Mutations in a minibinder against dTDP-4-dehydrorhamnose 3,5-epimerase

An exposed β-strand edge poses a double chemical problem: a binder must offer hydrogen bonds to a polar backbone while fitting the aromatic, aliphatic and charged side chains around it. The site considered here, on bacterial dTDP-4-dehydrorhamnose 3,5-epimerase, is such an edge, flanked by loops. All structures and binding changes described are computational predictions, not experimental observations.

Target sequence: MKYSRTTIQDAIVITPEVFADSRGYFFESFNYRDFQRIINREIVFCQDNQSLSHKGVVRGLHFQVNPKEQAKLVRCINGSVYDVIVDLRKNSPSYKCWFGILLSSDNKKQLWIPEGCAHGFISLEDNTELLYKTTEFYSPDHERCIIWNDPDLGISWPEYSYIISDKDKNGISFAEWESLGD

Starting 64-residue binder: EEFDYVIVIRDKNGRKNQIEIPDEFFTKELFKSFLKFIRAKKPKEIEVYYGDKRIALEEVEKLQ

Backbone model:
């Protein structure tokens, strides 16, 4: 299992070791002992989520606020995405920075996203499926959305015919979020 | 051996942002798509790496 740091404090890209032969492949998509060693903390994942998104679908930027913050371990199990995180932790050396990566079922890469980061993605192909583990249950009262193309954050997105829900189109600006103090 | 392309951007406020493009995803069109948006924000610096090797933007645009 290989891993690398990102520009976002404590966010990590994980590449599983894949064992392939003429029949196909095998890999440990999650190994609790190895994972905790890599992130250097003990965690409990309590919920797995899966989505299907067609080409050009944008979801995010989503996060949950205290006391229902979520860390996430994200992977693409079919198709491909451009996956983006933003550091919203005001005391972090990477506060307001973003990181983007292409994840696919072929590259099997995973992204570990610590609490206090917003998450979003664009699906690059039809029938793209993301699976992710979370460290806290979904809490609608604590769910927040920052608009995906916020001018202050300046996230670079690839050009597509974007398909976005009304909820996500109506996310708040980063400037408004920052002023609320959540 | 296959390496990732990494675009490192220092924005006009000095913050460091990054895009990782695994080798199998890299195309001239995808790279241009990201650069168009990045350049529109007028960053202080754009660096491109293939693995640990820094490469010139002009060389990346020639790869296809």
């Amino acid at each position: 299992m290989k891993y690398s740091r990102t520009t976002i404090q404590d966010a990590i890209v994980i590449t599983p070791e894949v064992f392939a032969d003429s029949r196909g492949y095998f890999f440990e998509s999650f190994n609790y002992r190895d994972f905790q060693r890599i992130i250097n903390r003990e965690i409990v994942f309590c919920q797995d989520n899966q989505s299907l998104s067609h080409k050009g679908v944008v979801r995010g930027l989503h996060f949950q606020v205290n006391p229902k913050e979520q860390a996430k371990l994200v992977r693409c199990i079919n198709g491909s995405v451009y996956d983006v995180i933003v550091d919203l932790r005001k005391n972090s050396p990477s506060y307001k920075c973003w990181f983007g990566i292409l994840l696919s079922s072929d590259n099997k890469k995973q992204l570990w996203i610590p609490e206090g980061c917003a998450h979003g993605f664009i699906s690059l192909e039809d029938n793209t499926e993301l699976l992710y583990k979370t460290t806290e249950f979904y809490s609608p009262d604590h769910e927040r959305c920052i608009i995906w193309n916020d001018p202050d954050l300046g996230i670079s997105w690839p050009e597509y015919s974007y398909i976005i829900s009304d909820k996500d189109k109506n996310g708040i600006s980063f400037a408004e979020w920052e002023s609320l103090g959540d | 051996e296959e390496f990732d392309y990494v675009i490192v951007i220092r924005d006009k406020n000095g913050r460091k942002n990054q895009i990782e493009i695994p080798d199998e995803f890299f195309t001239k069109e995808l790279f241009k798509s990201f650069l168009k948006f990045i350049r529109a924000k007028k960053p202080k610096e754009i660096e491109v790496y293939y693995g640990d090797k820094r490469i010139a933007l002009e060389e990346v645009e020639k790869l296809q």

In the starting design, the binder's second strand pairs through Gln18 and Glu20 with the backbone of target Trp98, Gly100 and Leu102. The following loop lies against target Leu102, Ser104 and Asn107, and the first helix covers the target loop around Ser156 and Pro158. Each mutant is made from, and compared with, the best design so far, called the incumbent.

Mutant 1. With N17L+Q18D+F25Y+I38V, computed binding goes down sharply. Binder Leu17 cannot make the side-chain hydrogen bond that Asn17 offers to the backbone of target Trp98, and binder Asp18 loses its backbone pairing with that residue. In the binder loop, Tyr25 adds a hydrogen bond to target Ser104, while the smaller Val38 in the helix only grazes target Ser156. Poorer strand pairing may contribute, but no mutation is isolated. The starting design remains the incumbent.

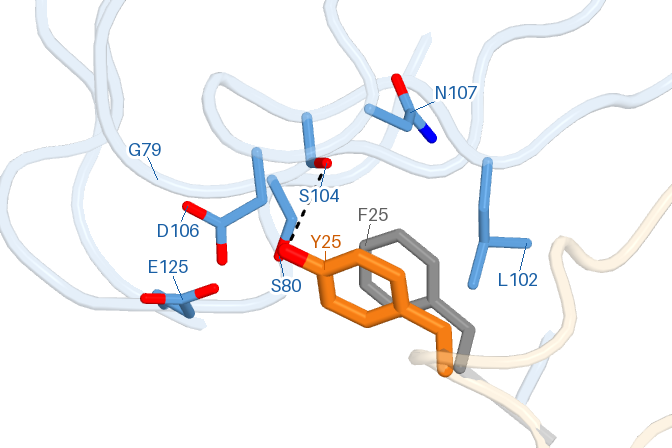
F25Y is shown with the old side chain in gray, the new one in orange, and target residues including Ser80, Leu102 and Ser104 in blue. Throughout, dashed lines are the polar contacts of just the one model drawn; the text goes by what most predictions agree on, which may be fewer bonds.

Mutant 2. Q18Y+I19K+F34M+F37S sends computed binding far down and is discarded. No reliable bound structure emerges, so only the old contacts can be read. Binder Ile19 rests on target Trp98, where lysine would bring a charge, and the helix rings Phe34 and Phe37 cover the region around target Ser156. Losing this nonpolar surface is a plausible cause.

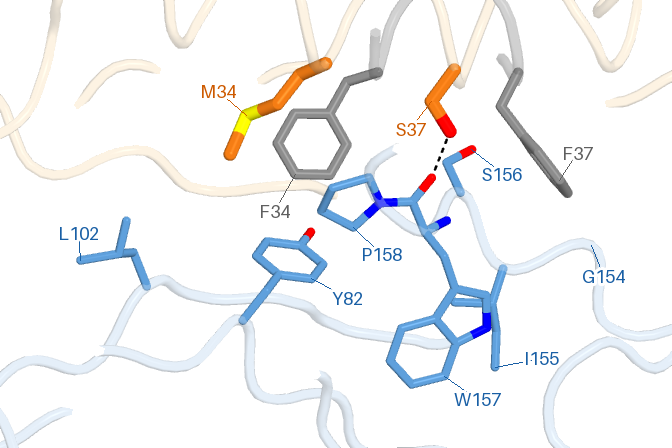
F34M+F37S is shown near target Tyr82, Leu102, Ser156 and Pro158.

Mutant 3. For R15Q+I21M+F25Y+L30Y, computed binding goes down. Binder Gln15 gains a hydrogen bond to the backbone of target Tyr95, and binder Met21 keeps the contact with target Leu102. In the helix, Tyr30 reaches target Leu124, Pro158 and Tyr160, where leucine makes little contact. Binder Tyr25 leaves target Ser80 and Leu102 and hydrogen-bonds to Ser104 and Asp106. The added polar contacts may not repay the cost of displacing water. The incumbent stands.

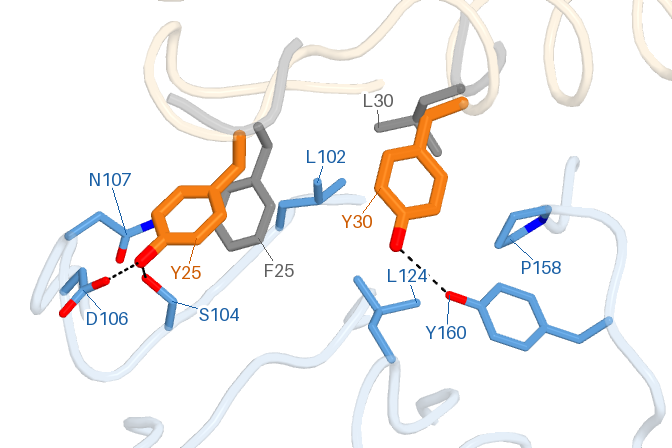
F25Y+L30Y is shown with target Ser104, Asp106, Leu124, Pro158 and Tyr160.

Mutant 4. R15Y+Q18I+E24D+F25N leaves computed binding about level. Binder Ile18 still lies against target Thr7 and Phe99 but loses the backbone bond to Trp98, so that loss need not be costly. Isoleucine's preference for strands may compensate. Binder Tyr15 preserves the packing on target Lys96 and Cys97. In the binder loop, Asp24 gives up the hydrogen bond to target Asn107, while Asn25 bonds to target Ser104 and Asn107. These mutations are not carried forward.

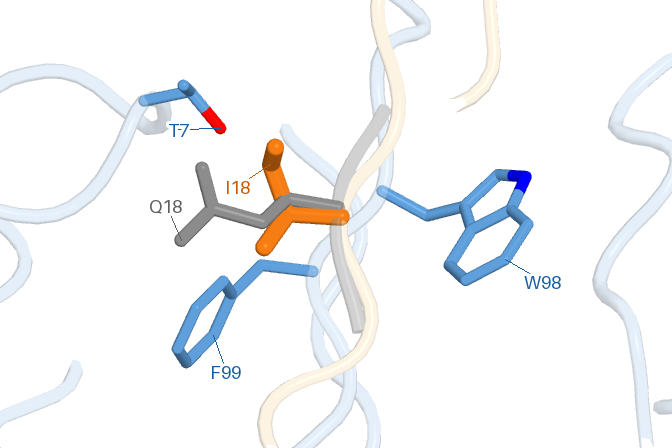
Q18I is shown beside target Thr7, Trp98 and Phe99.

Mutant 5. With N17R+Q18N+E20N+F37L, computed binding goes down steeply, and the incumbent stays. The binder cannot be placed with confidence. Its original residues 17, 18 and 20 run along target Trp98 to Leu102, and its Phe37 touches target Ser156. Asparagine is a poor strand former, so placing it at both pairing positions may unsettle the binder's edge.

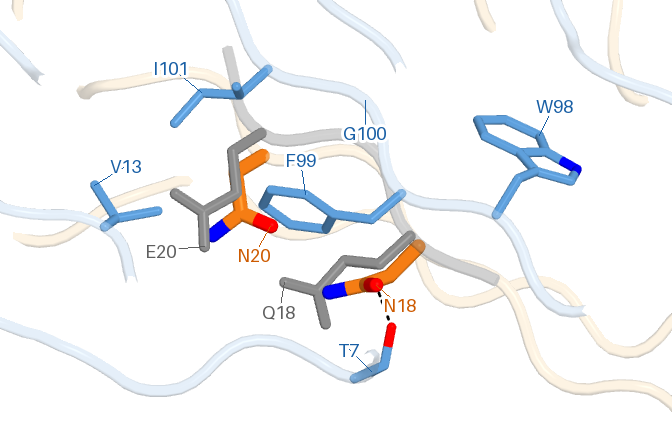
Q18N+E20N is shown with target Thr7, Trp98, Phe99, Gly100 and Ile101.

Mutant 6. With N17H+E20V+F37I, computed binding goes up. Binder His17 keeps the hydrogen bond to the backbone of target Trp98, bonds further to that residue and touches Cys97. Binder Val20 retains the strand pairing and replaces a charge beside target Phe99 and Ile101 with a nonpolar, strand-favoring group. In the helix, Ile37 reaches target Pro158 as well as Ser156. Binder Gln18 also gains hydrogen bonds to target Thr7, although the helix loses those to target Ser156 and Glu159. A better-matched strand is a reasonable explanation, but the credit belongs to the set, which becomes the incumbent.

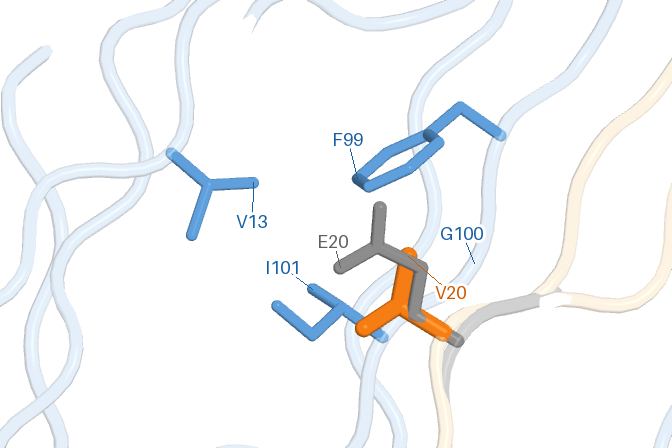
E20V is shown next to target Val13, Phe99, Gly100 and Ile101.

Mutant 7. P22V+F25Y+K41L takes computed binding down by a wide margin. Binder Val22 and Tyr25 both lose the contact with target Leu102 that proline and phenylalanine make. The tyrosine bonds to target Ser104 and Asp106, while binder Glu24 lets go of target Asn107. Binder Leu41 touches target Gly154 as lysine does. Without the rigid proline, the loop may sit less well. The mutant is set aside.

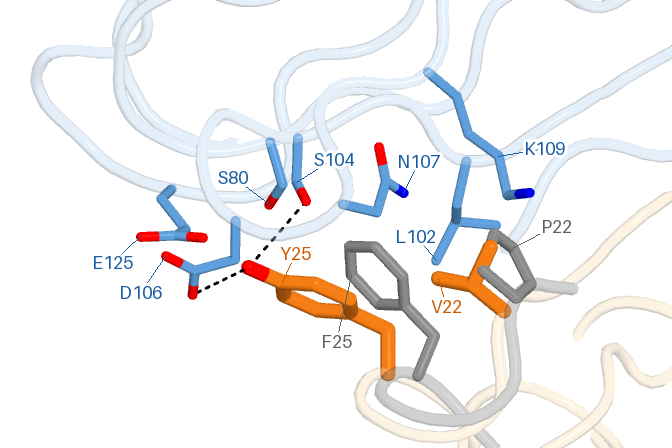
P22V+F25Y is shown among target Leu102, Ser104, Asp106, Asn107 and Lys109.

Mutant 8. For I19M+F25I+F34V, computed binding goes down. Binder Met19 adds target Tyr82 to its contact with Trp98, but binder Ile25 keeps only target Leu102. In the helix, Val34 makes no lasting contact where phenylalanine reaches target Tyr82 and Pro158, and binder Ile21 slips off target Leu102. Thinner coverage of this hydrophobic patch may explain the decline. Mutant 6 remains the incumbent.

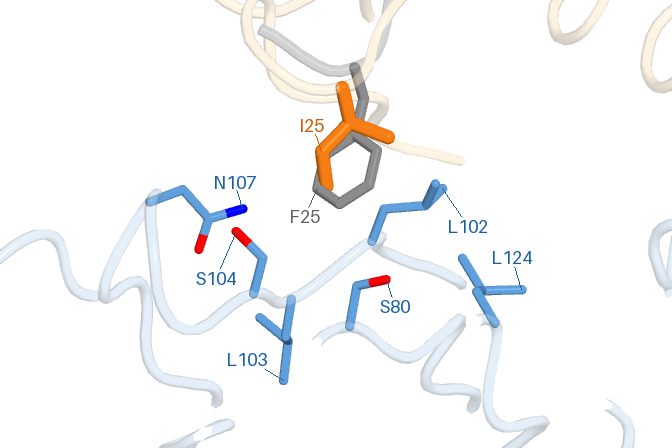
F25I is shown with target Ser80, Leu102 and Ser104.

Mutant 9. After E24T+F25K+T27G, computed binding is essentially unchanged. Binder Thr24 loses the hydrogen bond to target Asn107, binder Lys25 gives up the ring's packing, and binder Gly27 only brushes target Leu102. New contacts, including binder Pro22 with target Asn107 and binder Leu30 with target Leu102, may offset these losses. This stretch of loop appears tolerant, and the incumbent is kept.

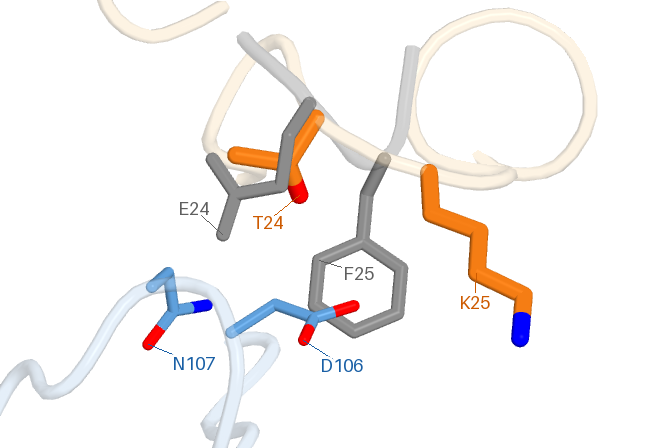
E24T+F25K is shown near target Asp106 and Asn107, with the old binder superimposed on the new pose.

Mutant 10. F25K+F34L+A56P holds computed binding roughly steady and is not adopted. Here binder Lys25 lies along target Leu102 and Ser104 and forms a salt bridge with Glu125. Binder Leu34 keeps target Pro158 but loses Tyr82, and binder position 56 has no persistent target contact before or after. The gains and losses seem to cancel.

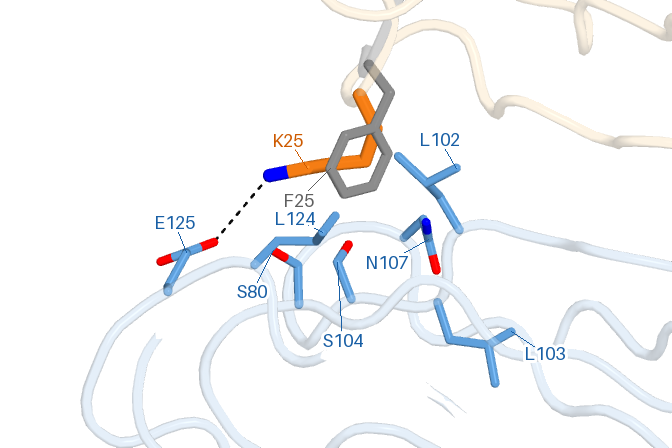
F25K is shown beside target Leu102, Ser104 and Glu125.

Mutant 11. N13K+T27G+S33E+F34L moves computed binding up. Binder positions 13 and 33, previously without stable contacts, now join the interface. Loop residue Lys13 forms a salt bridge with target Asp152, as does nearby binder Arg15. In the helix, Glu33 lies against target Pro158 and Glu159 and hydrogen-bonds to the latter's backbone. Binder Leu34 preserves the packing on target Tyr82 and Pro158, while binder Gly27 stays unengaged. Because T27G and F34L also occur in neutral mutants, N13K and S33E are the likelier contributors, though neither is tested alone. All four mutations pass into the new incumbent.

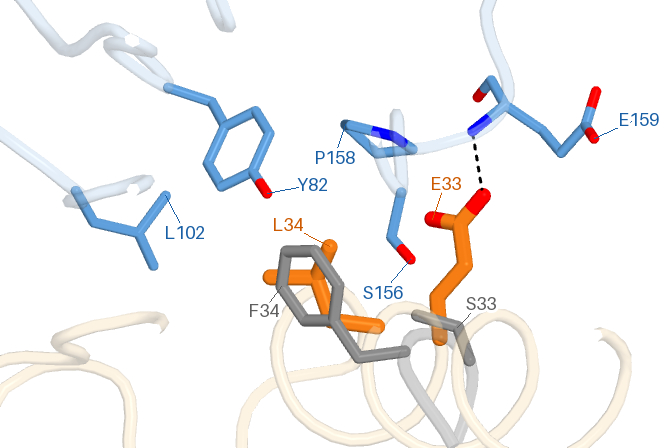
S33E+F34L is shown with target Tyr82, Pro158 and Glu159.

Mutant 12. With Q18E+I19Y+E24Y+E33A, computed binding goes down heavily. The complex is too uncertain to assign new contacts. The mutations replace binder side chains that hydrogen-bond to target Thr7, Ser104, Asn107 and the Glu159 backbone, and put a bulky ring where binder Ile19 meets target Tyr82 and Trp98. Lost bonds, crowding or the new charge beside target Phe99 could each matter. The incumbent is retained.

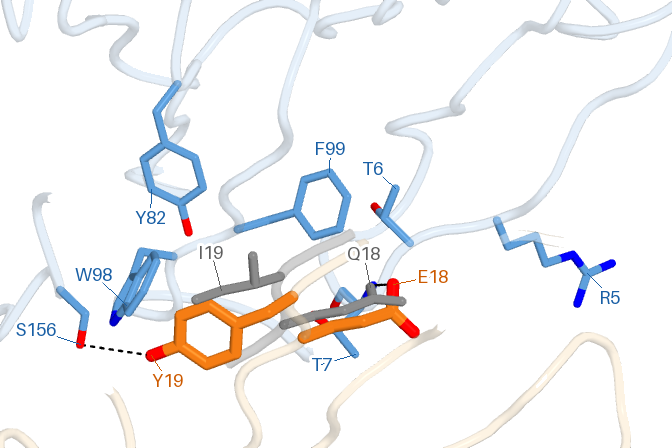
Q18E+I19Y is shown near target Thr7, Tyr82, Trp98 and Phe99.

Mutant 13. I9F+Q18P+E24D+F25L drives computed binding far down. Binder Pro18 has neither a backbone NH nor a polar side chain, and the hydrogen bonds to target Trp98 and Thr7 disappear. Binder Phe9 still touches target Trp98, and binder Asp24 still bonds to target Ser104 and Asn107, but binder Leu25 leaves target Leu102. The salt bridge from binder Arg15 to target Asp152 also breaks. Proline may distort the paired strand, and none of the mutations is kept.

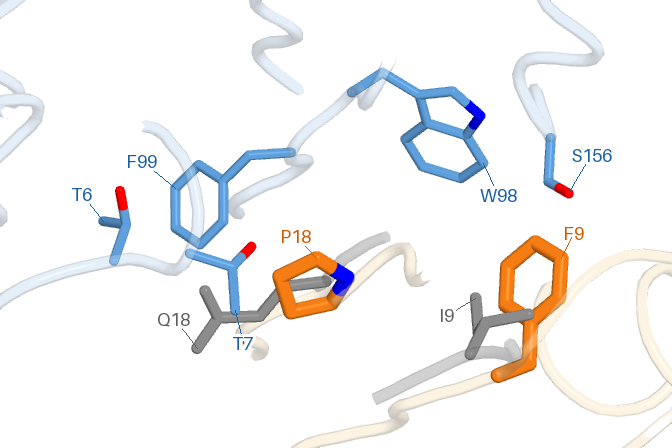
I9F+Q18P is shown with target Thr6, Thr7, Trp98 and Phe99.

Mutant 14. For H17Y+Q18M+P22W+I38L, computed binding goes down sharply. Binder Tyr17 and Met18 keep their packing partners but lose the hydrogen bonds to target Trp98 and Thr7. Binder Trp22 loses proline's contact with target Leu102. In the helix, Leu38 reaches target Trp98, while binder Ile9 leaves it. The larger nonpolar groups apparently fail to make up for the lost bonds and fit, so the incumbent stands.

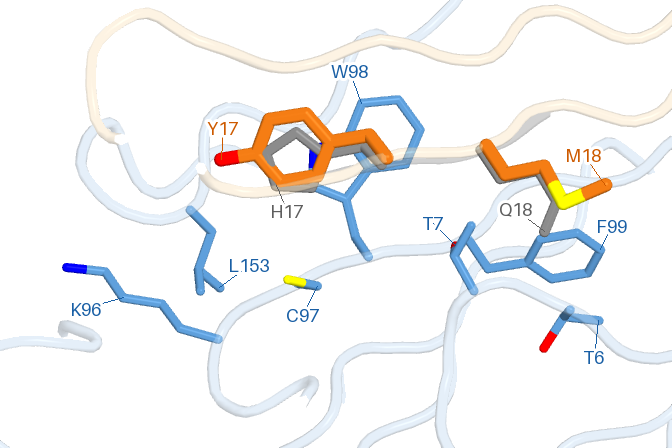
H17Y+Q18M is shown alongside target Thr7, Cys97, Trp98 and Phe99.

Mutant 15. K16N+V20W+E24Y+K41T brings computed binding down. Binder Trp20 keeps the strand pairing and extends to target Ser4 and Val13. However, binder Asn16 only skims target Thr7, and binder Gln18 loses its bond to that side chain. Binder Tyr24 and Thr41 disengage, giving up target Ser104, Asn107 and Ser156. These scattered losses may outweigh any benefit from the larger ring, and the mutant is not adopted.

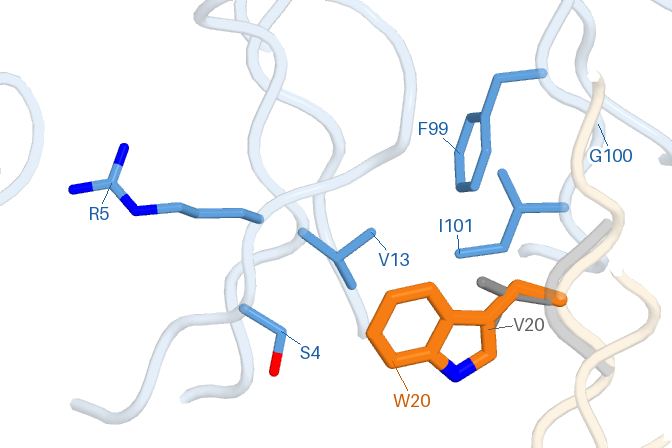
V20W is shown among target Ser4, Val13, Phe99 and Ile101.

The best design overall is mutant 11, which carries N13K+N17H+E20V+T27G+S33E+F34L+F37I. Its computed binding is far above that of the starting design, and its interface is predicted with confidence.

Final sequence: EEFDYVIVIRDKKGRKHQIVIPDEFFGKELFKELLKIIRAKKPKEIEVYYGDKRIALEEVEKLQ

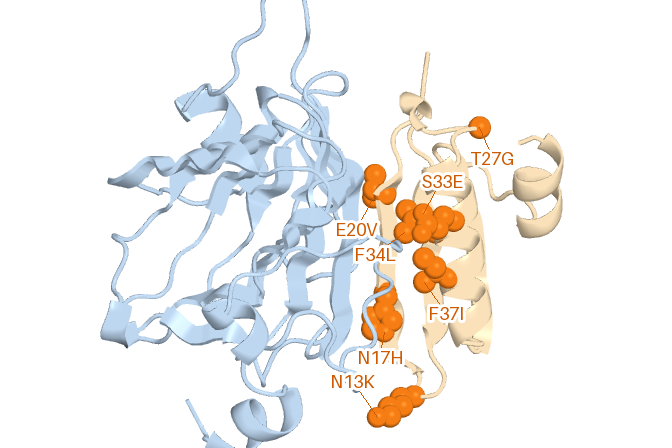
The whole final complex is shown with the target in pale blue, the binder in pale orange, and side chains that differ from the start as orange spheres.

Although mutations are only tested in groups, the predictions favor a binder strand paired with target Trp98, Gly100 and Leu102. On that strand they favor a hydrogen-bonding histidine at 17, glutamine at 18 to engage target Thr7, and compact hydrophobic residues at 19 and 20 against target Tyr82, Trp98, Phe99 and Ile101. Every replacement of binder Gln18 except isoleucine accompanies a large predicted loss, as do both replacements of Pro22, which rests on target Leu102 just beyond the strand.

Around this core, the predictions favor basic residues at binder positions 13 and 15 facing target Asp152. In the helix they favor Glu33 reaching the backbone of target Glu159, leucine or phenylalanine at 34 against target Tyr82 and Pro158, and Ile37 over target Ser156 and Pro158. Binder positions 24 and 25 accept several polar residues, but tyrosine at either appears only in mutants with lower computed binding. The predictions also weigh against proline within the paired strand, a residue as small as valine at 34, and added bulk that comes at the expense of existing hydrogen bonds.